# Interface variants of a minibinder against a bacterial phosphoribosyltransferase family protein

The target was a bacterial phosphoribosyltransferase family protein.

Target sequence: MYLNGVEPGDRVVIVDDLISTGGTLIGLVEAVRRAGAHVEQIVCVAEKADYAGVERVRDATGLDVTTLVRVSVAGDMSRVLDVNY

Starting binder sequence: SRPKVIFRGFLRPIREIFGFEGLSDEEVKEKLKELAKDEKLKKKKIKERVKEFKKKIPNVSKKKIKKFVIAFFDIVLSIFKAIQSGELKPIFL

Structure prediction before any mutation:
Amino acid sequence: MYLNGVEPGDRVVIVDDLISTGGTLIGLVEAVRRAGAHVEQIVCVAEKADYAGVERVRDATGLDVTTLVRVSVAGDMSRVLDVNY
Amino acid sequence: SRPKVIFRGFLRPIREIFGFEGLSDEEVKEKLKELAKDEKLKKKKIKERVKEFKKKIPNVSKKKIKKFVIAFFDIVLSIFKAIQSGELKPIFL
């Protein structure tokens, strides 16, 4: 993964719409760190509650993922489990 | 060392939550700029979105919907305010 515009010493916030397994976010954090930059915060709108992605990202990167809502695997907002904000 | 924000998913969640479906990227950015500058307009838009989401998901309490919409608005508008001031540089994936 290439990151045009990320420079050594940068402080980076990552914004994403959905976290499931966390694999893409882990890869993105590693790419930012490989460029010599720091990840300050990760914010996702929604978390698929059944996939443990927030835990996986924390375990792999040491970073918490701030999520605004948890949703079921169906992805329907009528099944919002909690608001994490 | 400069603060930067990486957007994954681009503007899709912003369009949905702010009610900007069908707008171009430039139109969305302009509307966010207006909302970031005008607290009265922001509060009016929040009330509108809470009402619309309550219609769409009637089994979720209005209190939970309002909390989510306010949080989303505050985070996104804070980020865009920082981008406009030059304090934060966006990277779109």

All structures and binding outcomes came from computed models of the complex, and none was measured.

## Loops, first strand and helices

The G9N+I57H variant was predicted to bind more tightly than the starting design and became the running best. In a binder loop, H57 lay against target M77, whereas I57 had met target S78. Binder N9, like the glycine before it, only grazed target D16 and D17, but neighbouring F10 gained contacts with target D16 and V45. Either change could have been responsible, and both were carried forward.

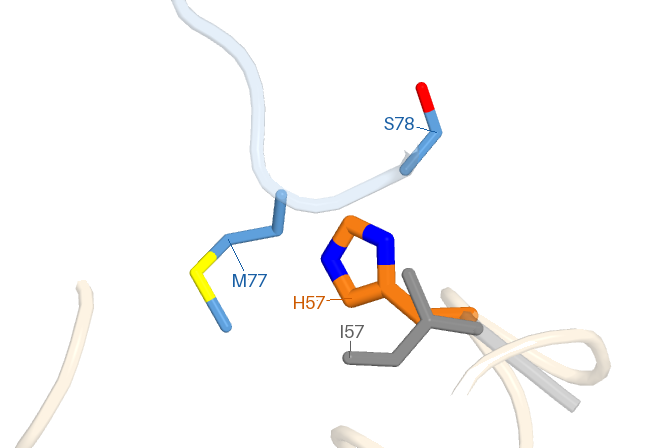
I57H beside target M77 and S78, with the old side chain gray, the new one orange and target residues blue. Throughout, dashed lines are the polar contacts of just the one model drawn; the discussion ignores those that don't recur across predictions.

With I6A+I75L, predicted binding got worse. In the binder's first strand, A6 kept the backbone hydrogen bonds to target V13 and V15 and touched I14, but lost isoleucine's packing against target V12 and L28. In the fourth helix, L75 lost target L68 while keeping Y85 and adding a backbone hydrogen bond to it. Reduced hydrophobic burial at position 6 was a plausible cause, though not an isolated one.

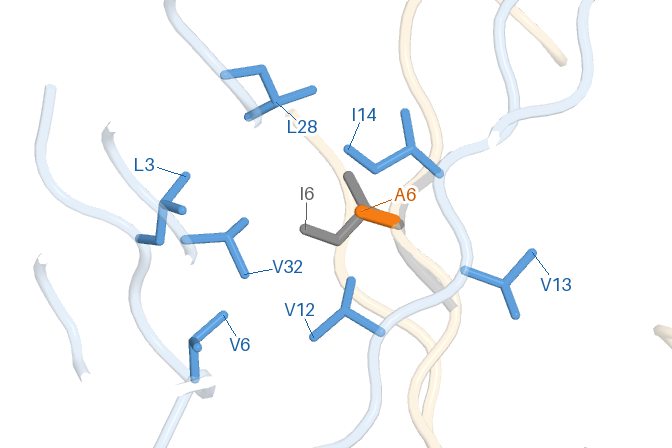
I6A among target V12, V13, I14 and L28.

Following H57Q+F68G, the binder was expected to bind far less tightly, and no reliable complex emerged. Binder H57 had touched target M77, while F68 in the fourth helix had nestled among target V45, L68, V69 and M77. Glycine removed that ring and tends to destabilize helices, making it the likelier cause.

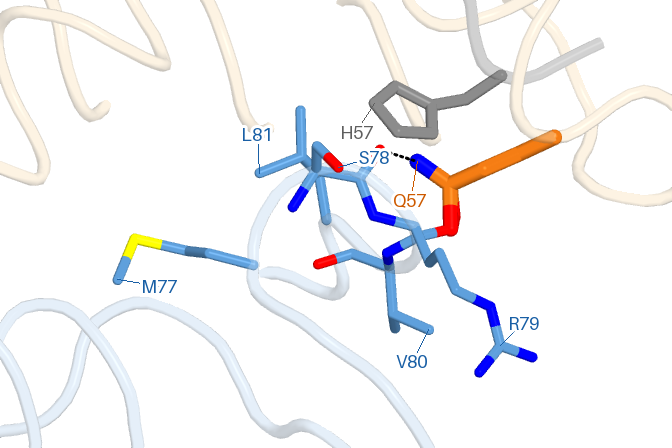
H57Q near target M77, S78 and V80.

The P13F variant was predicted to bind less tightly than the running best. In the binder's first helix, phenylalanine met the same target residues as proline, D17 and V45, so the contacts did not explain the decline.

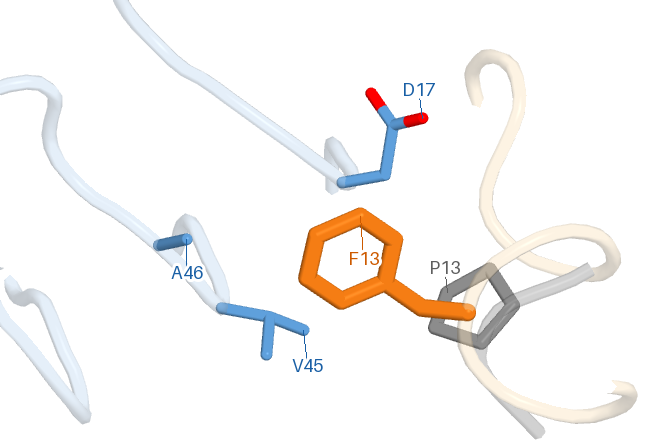
P13F beside target D17, V45 and A46.

For F68S+I75A, modelled binding became much worse, and the binder could not be placed with confidence. Both changes shortened hydrophobic side chains on the fourth helix, where F68 had covered the patch around target V45 and V69, and I75 had reached target L68 and Y85. Serine and alanine probably left too little nonpolar surface to cover this region.

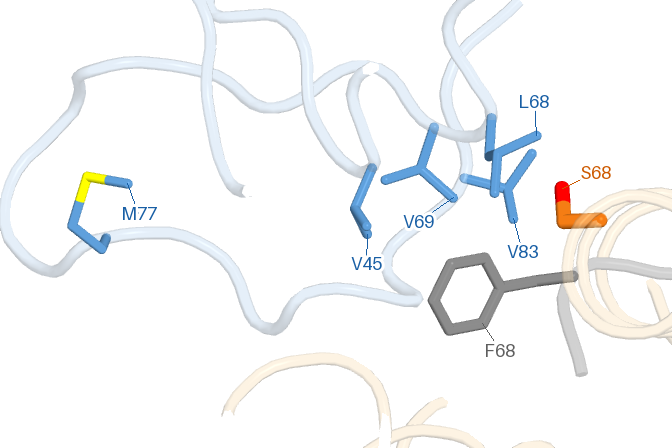
F68S facing target V45, L68, V69 and M77.

## The paired strand and the hydrophobic patch

Following K4V+N9G+K29A, the binder was expected to bind about as tightly as the running best, which stayed in place. Binder V4 kept the strand's backbone pairing with target R11 and V13, but gave up lysine's salt bridges to target E7 and D10 and its hydrogen bond to G5. Binder R2 picked up contacts with those same partners, perhaps compensating. Elsewhere in the binder, position 9 remained marginal, position 29 had no steady partner, and I6 lost target L28.

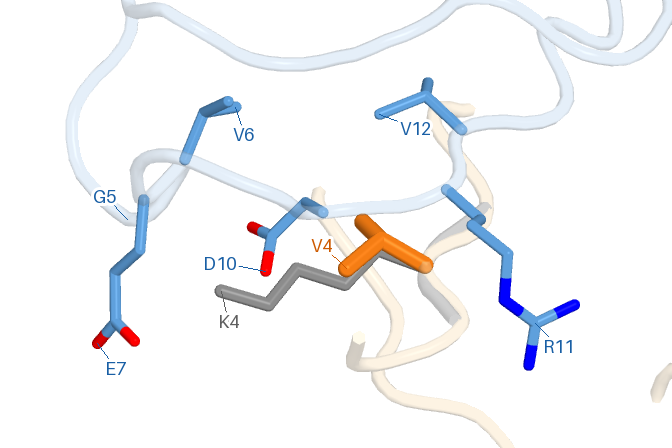
K4V near target G5, E7, D10 and R11.

The F7R+N9D+A71K variant was predicted to bind far less tightly and yielded no dependable binding arrangement. It put charges where binder F7 had met target V15 and binder A71 had met target Y85. It also placed an acid at position 9, previously near target D16 and D17. Buried charge or repulsion could each have contributed.

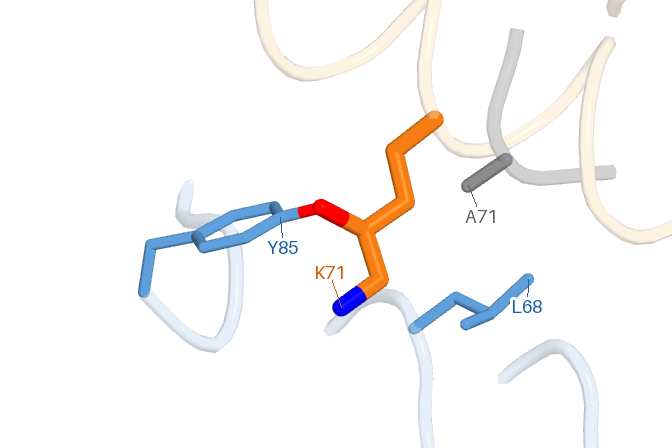
A71K beside target L68 and Y85.

With F7L alone, predicted binding improved, and the change joined the running best. Leucine retained the strand's contact with target V15. Binder I6 gained target I14, although binder V5 lost target V15 and binder F10 lost target D16 and V45. A smaller, still hydrophobic side chain may have let the paired strands settle together more comfortably.

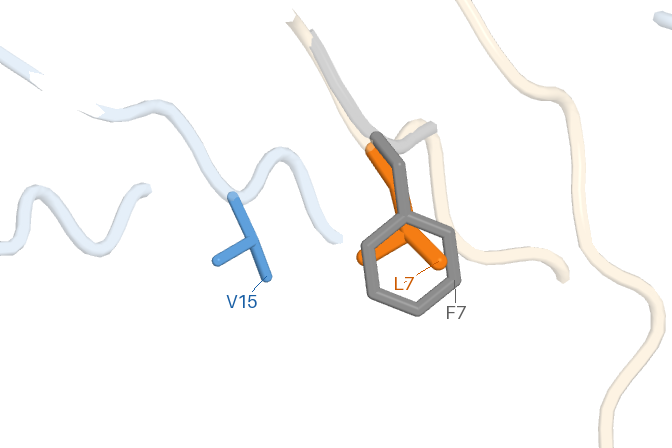
F7L against target V15.

Following F68L, the binder was expected to bind much less tightly. Leucine still reached target L68, V69 and V83 from the fourth helix, but no longer met target V45. This single change suggested that hydrophobicity alone was insufficient here, and that the ring's reach or shape mattered.

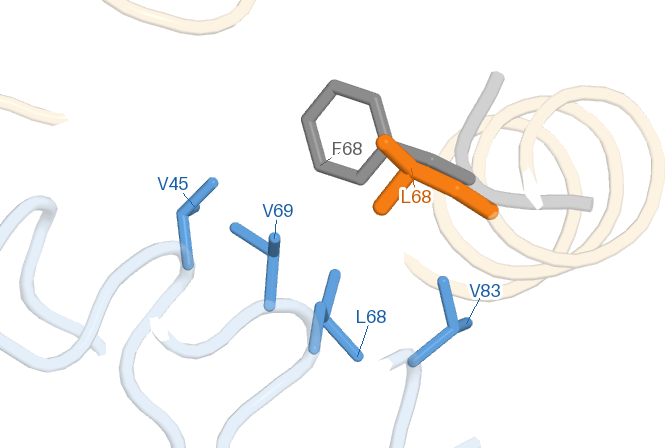
F68L among target V45, L68, V69 and V83.

## The interface margins

The K4V+K64D+I75L variant was predicted to bind far more tightly and became the running best. Binder V4 again kept its backbone pairing while R2 engaged target G5 and E7. Binder S1 gained target R11, and binder V5 lost target V13. On the fourth helix, position 64 shifted from target V83 to V80, and L75 kept target Y85 but lost L68.

K4V and I75L had appeared earlier in combinations that brought no gain, making K64D a candidate explanation. However, the background had changed, and no variant isolated any of the three.

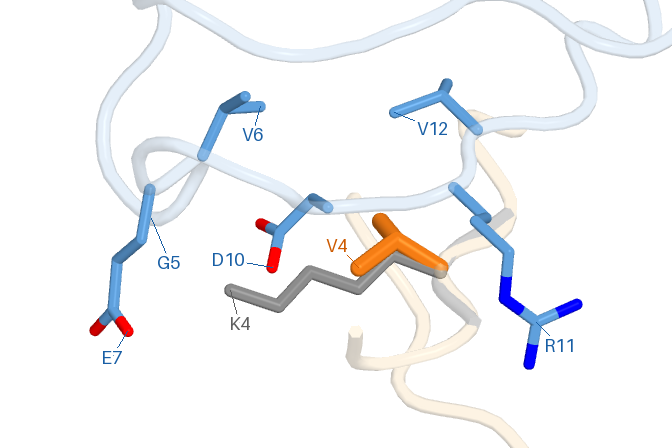
K4V alongside target G5, E7, D10 and R11.

For K89Q, computed binding stayed about where it was, and lysine was retained. In the binder's second strand, K89 had formed a hydrogen bond to the backbone of target G5, whereas glutamine found no lasting partner. That bond apparently contributed little.

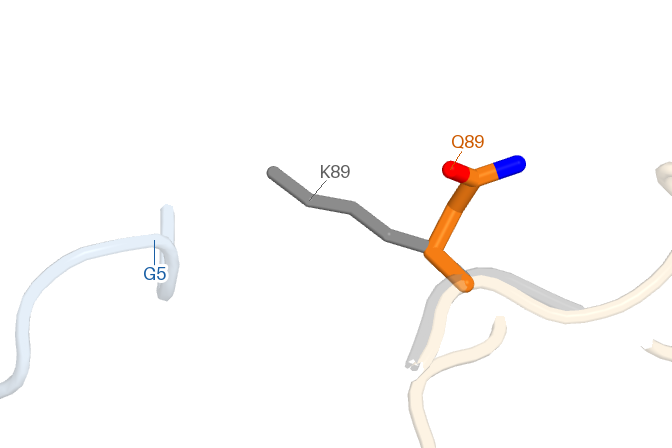
K89Q near target G5.

## Around target V15, D16 and D17

Following L7H+P13V+L75A, the binder was expected to bind far less tightly, with no trustworthy placement on the target. Binder L7 had contacted target V15, P13 had met target D17 and V45, and L75 had rested on target Y85. A polar histidine, a helix-disfavouring valine and a short alanine may have disturbed these sites together.

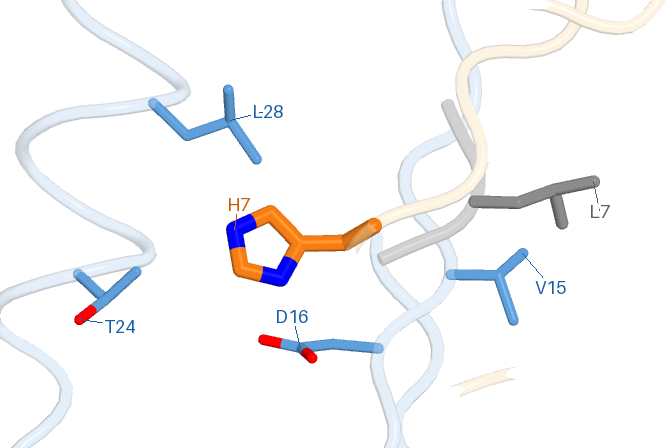
L7H near target V15, D16, T24 and L28, with the variant laid onto the earlier design's pose.

The V4Q+R8L+L93W variant was predicted to bind much less tightly than the running best. Binder Q4 lost the backbone pairing with target R11 and V13. Binder R8 had paired with the backbone of target V15 and D17, touched T24 and formed a salt bridge with D16, whereas leucine only brushed target V15. Binder W93 lost target L28, and binder S1 and H57 also lost their partners. The strand pairing appeared to have loosened broadly, with no single change identifiable as the cause.

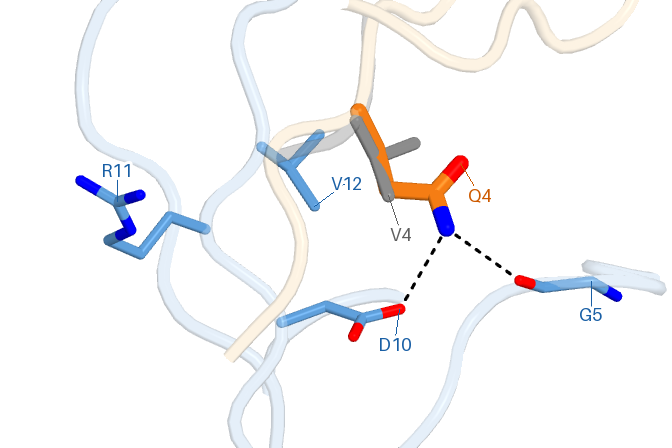
V4Q beside target G5, D10, R11 and V12.

With R12K+I79L+L93Y, modelled binding got worse. Despite keeping the positive charge, K12 in the binder's first helix lost arginine's salt bridge to target D17. At the binder's C terminus, Y93 met target M1 and L3 instead of L28. Position 79 stayed at the fringe of target V15, and binder F10 gained target V45. The lost salt bridge or the displaced terminal contact could have explained the decline.

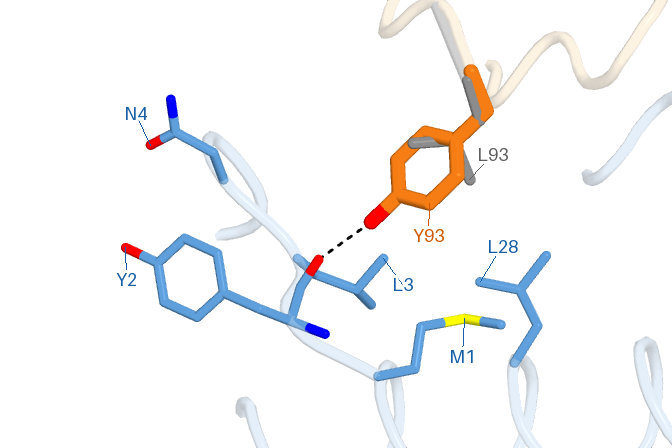
L93Y near target M1, L3 and L28.

Following L7Y, the binder was expected to bind far less tightly. Tyrosine scarcely reached target V15, binder I6 lost target I14, and binder V60 lost target M77. New contacts from binder V5 to target V15 and from binder F10 to target V45 did not compensate. Together with F7L, this suggested that the site suited a compact nonpolar side chain better than a ring, particularly one bearing a hydroxyl.

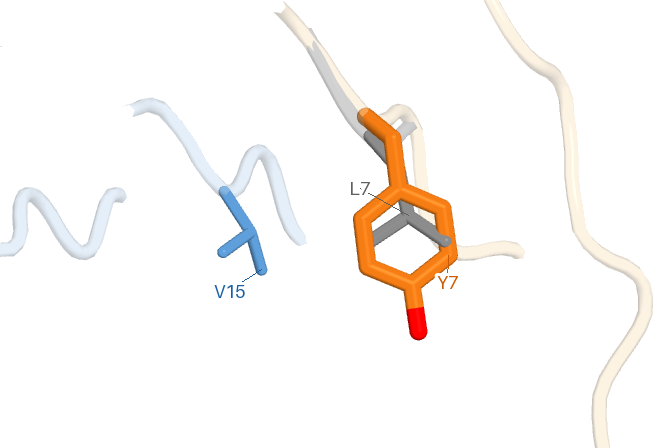
L7Y beside target V15.

The N9Y+P13D+L75R variant was predicted to bind much less tightly. Binder Y9 made fuller contact with target D17, but D13 brought a like charge close to that residue and lost target V45. Binder R75 left target Y85 and only skimmed Q41, V43, T66 and L68. Binder R8 lost its backbone bond to target D17 and its contact with T24. Repulsion and lost packing probably outweighed new contacts from binder K67 and A71 to target V83 and Y85, respectively.

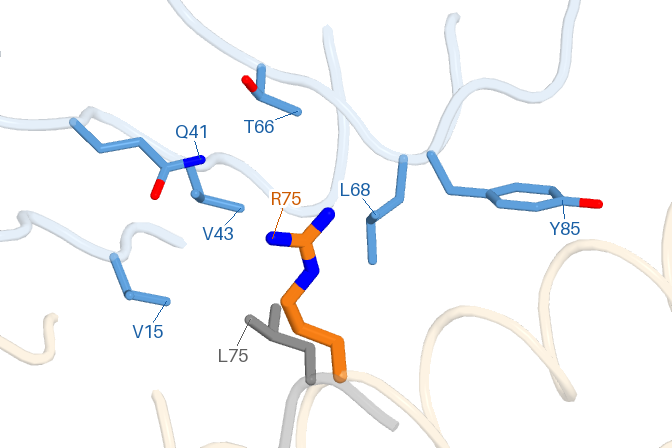
L75R among target Q41, V43, T66, L68 and Y85.

## The whole interface

The best design overall carried K4V+F7L+G9N+I57H+K64D+I75L. It was predicted to bind far more tightly than the start, with a confidently modelled interface.

Final binder sequence: SRPVVILRNFLRPIREIFGFEGLSDEEVKEKLKELAKDEKLKKKKIKERVKEFKKKHPNVSKKDIKKFVIAFFDLVLSIFKAIQSGELKPIFL

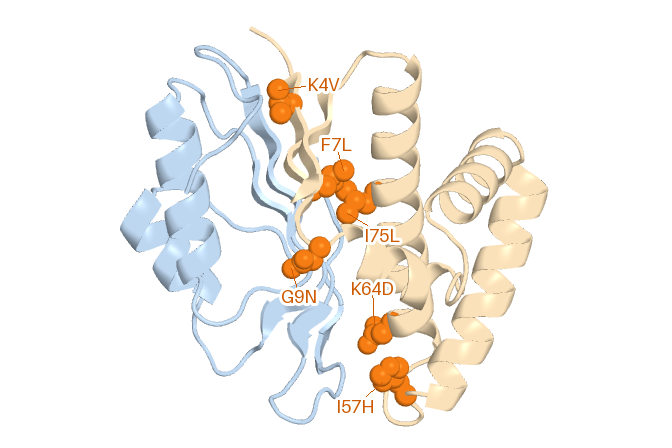
The final complex, with the target pale blue, the binder pale orange and side chains that differ from the start as orange spheres.

The predictions favored a binder strand whose positions 4, 6 and 8 paired with the backbone of target R11, V13, V15 and D17. The clearest side-chain preferences came from single changes: leucine at 7 against target V15, phenylalanine at 68 across target V45, L68 and V69, and proline over phenylalanine at 13.

Combined changes gave less direct support for a sizeable aliphatic residue at 6, arginines at 8 and 12 facing target D16 and D17, leucine or isoleucine at 75 against target Y85, and leucine at 93 against target L28. Binder V4, N9, H57 and D64 were favored only as members of groups, and position 89 tolerated glutamine.

The predictions disfavored rings at 7 and smaller side chains at 68. Less directly, they also argued against charges facing the target's hydrophobic surface and acidic residues beside target D16 and D17.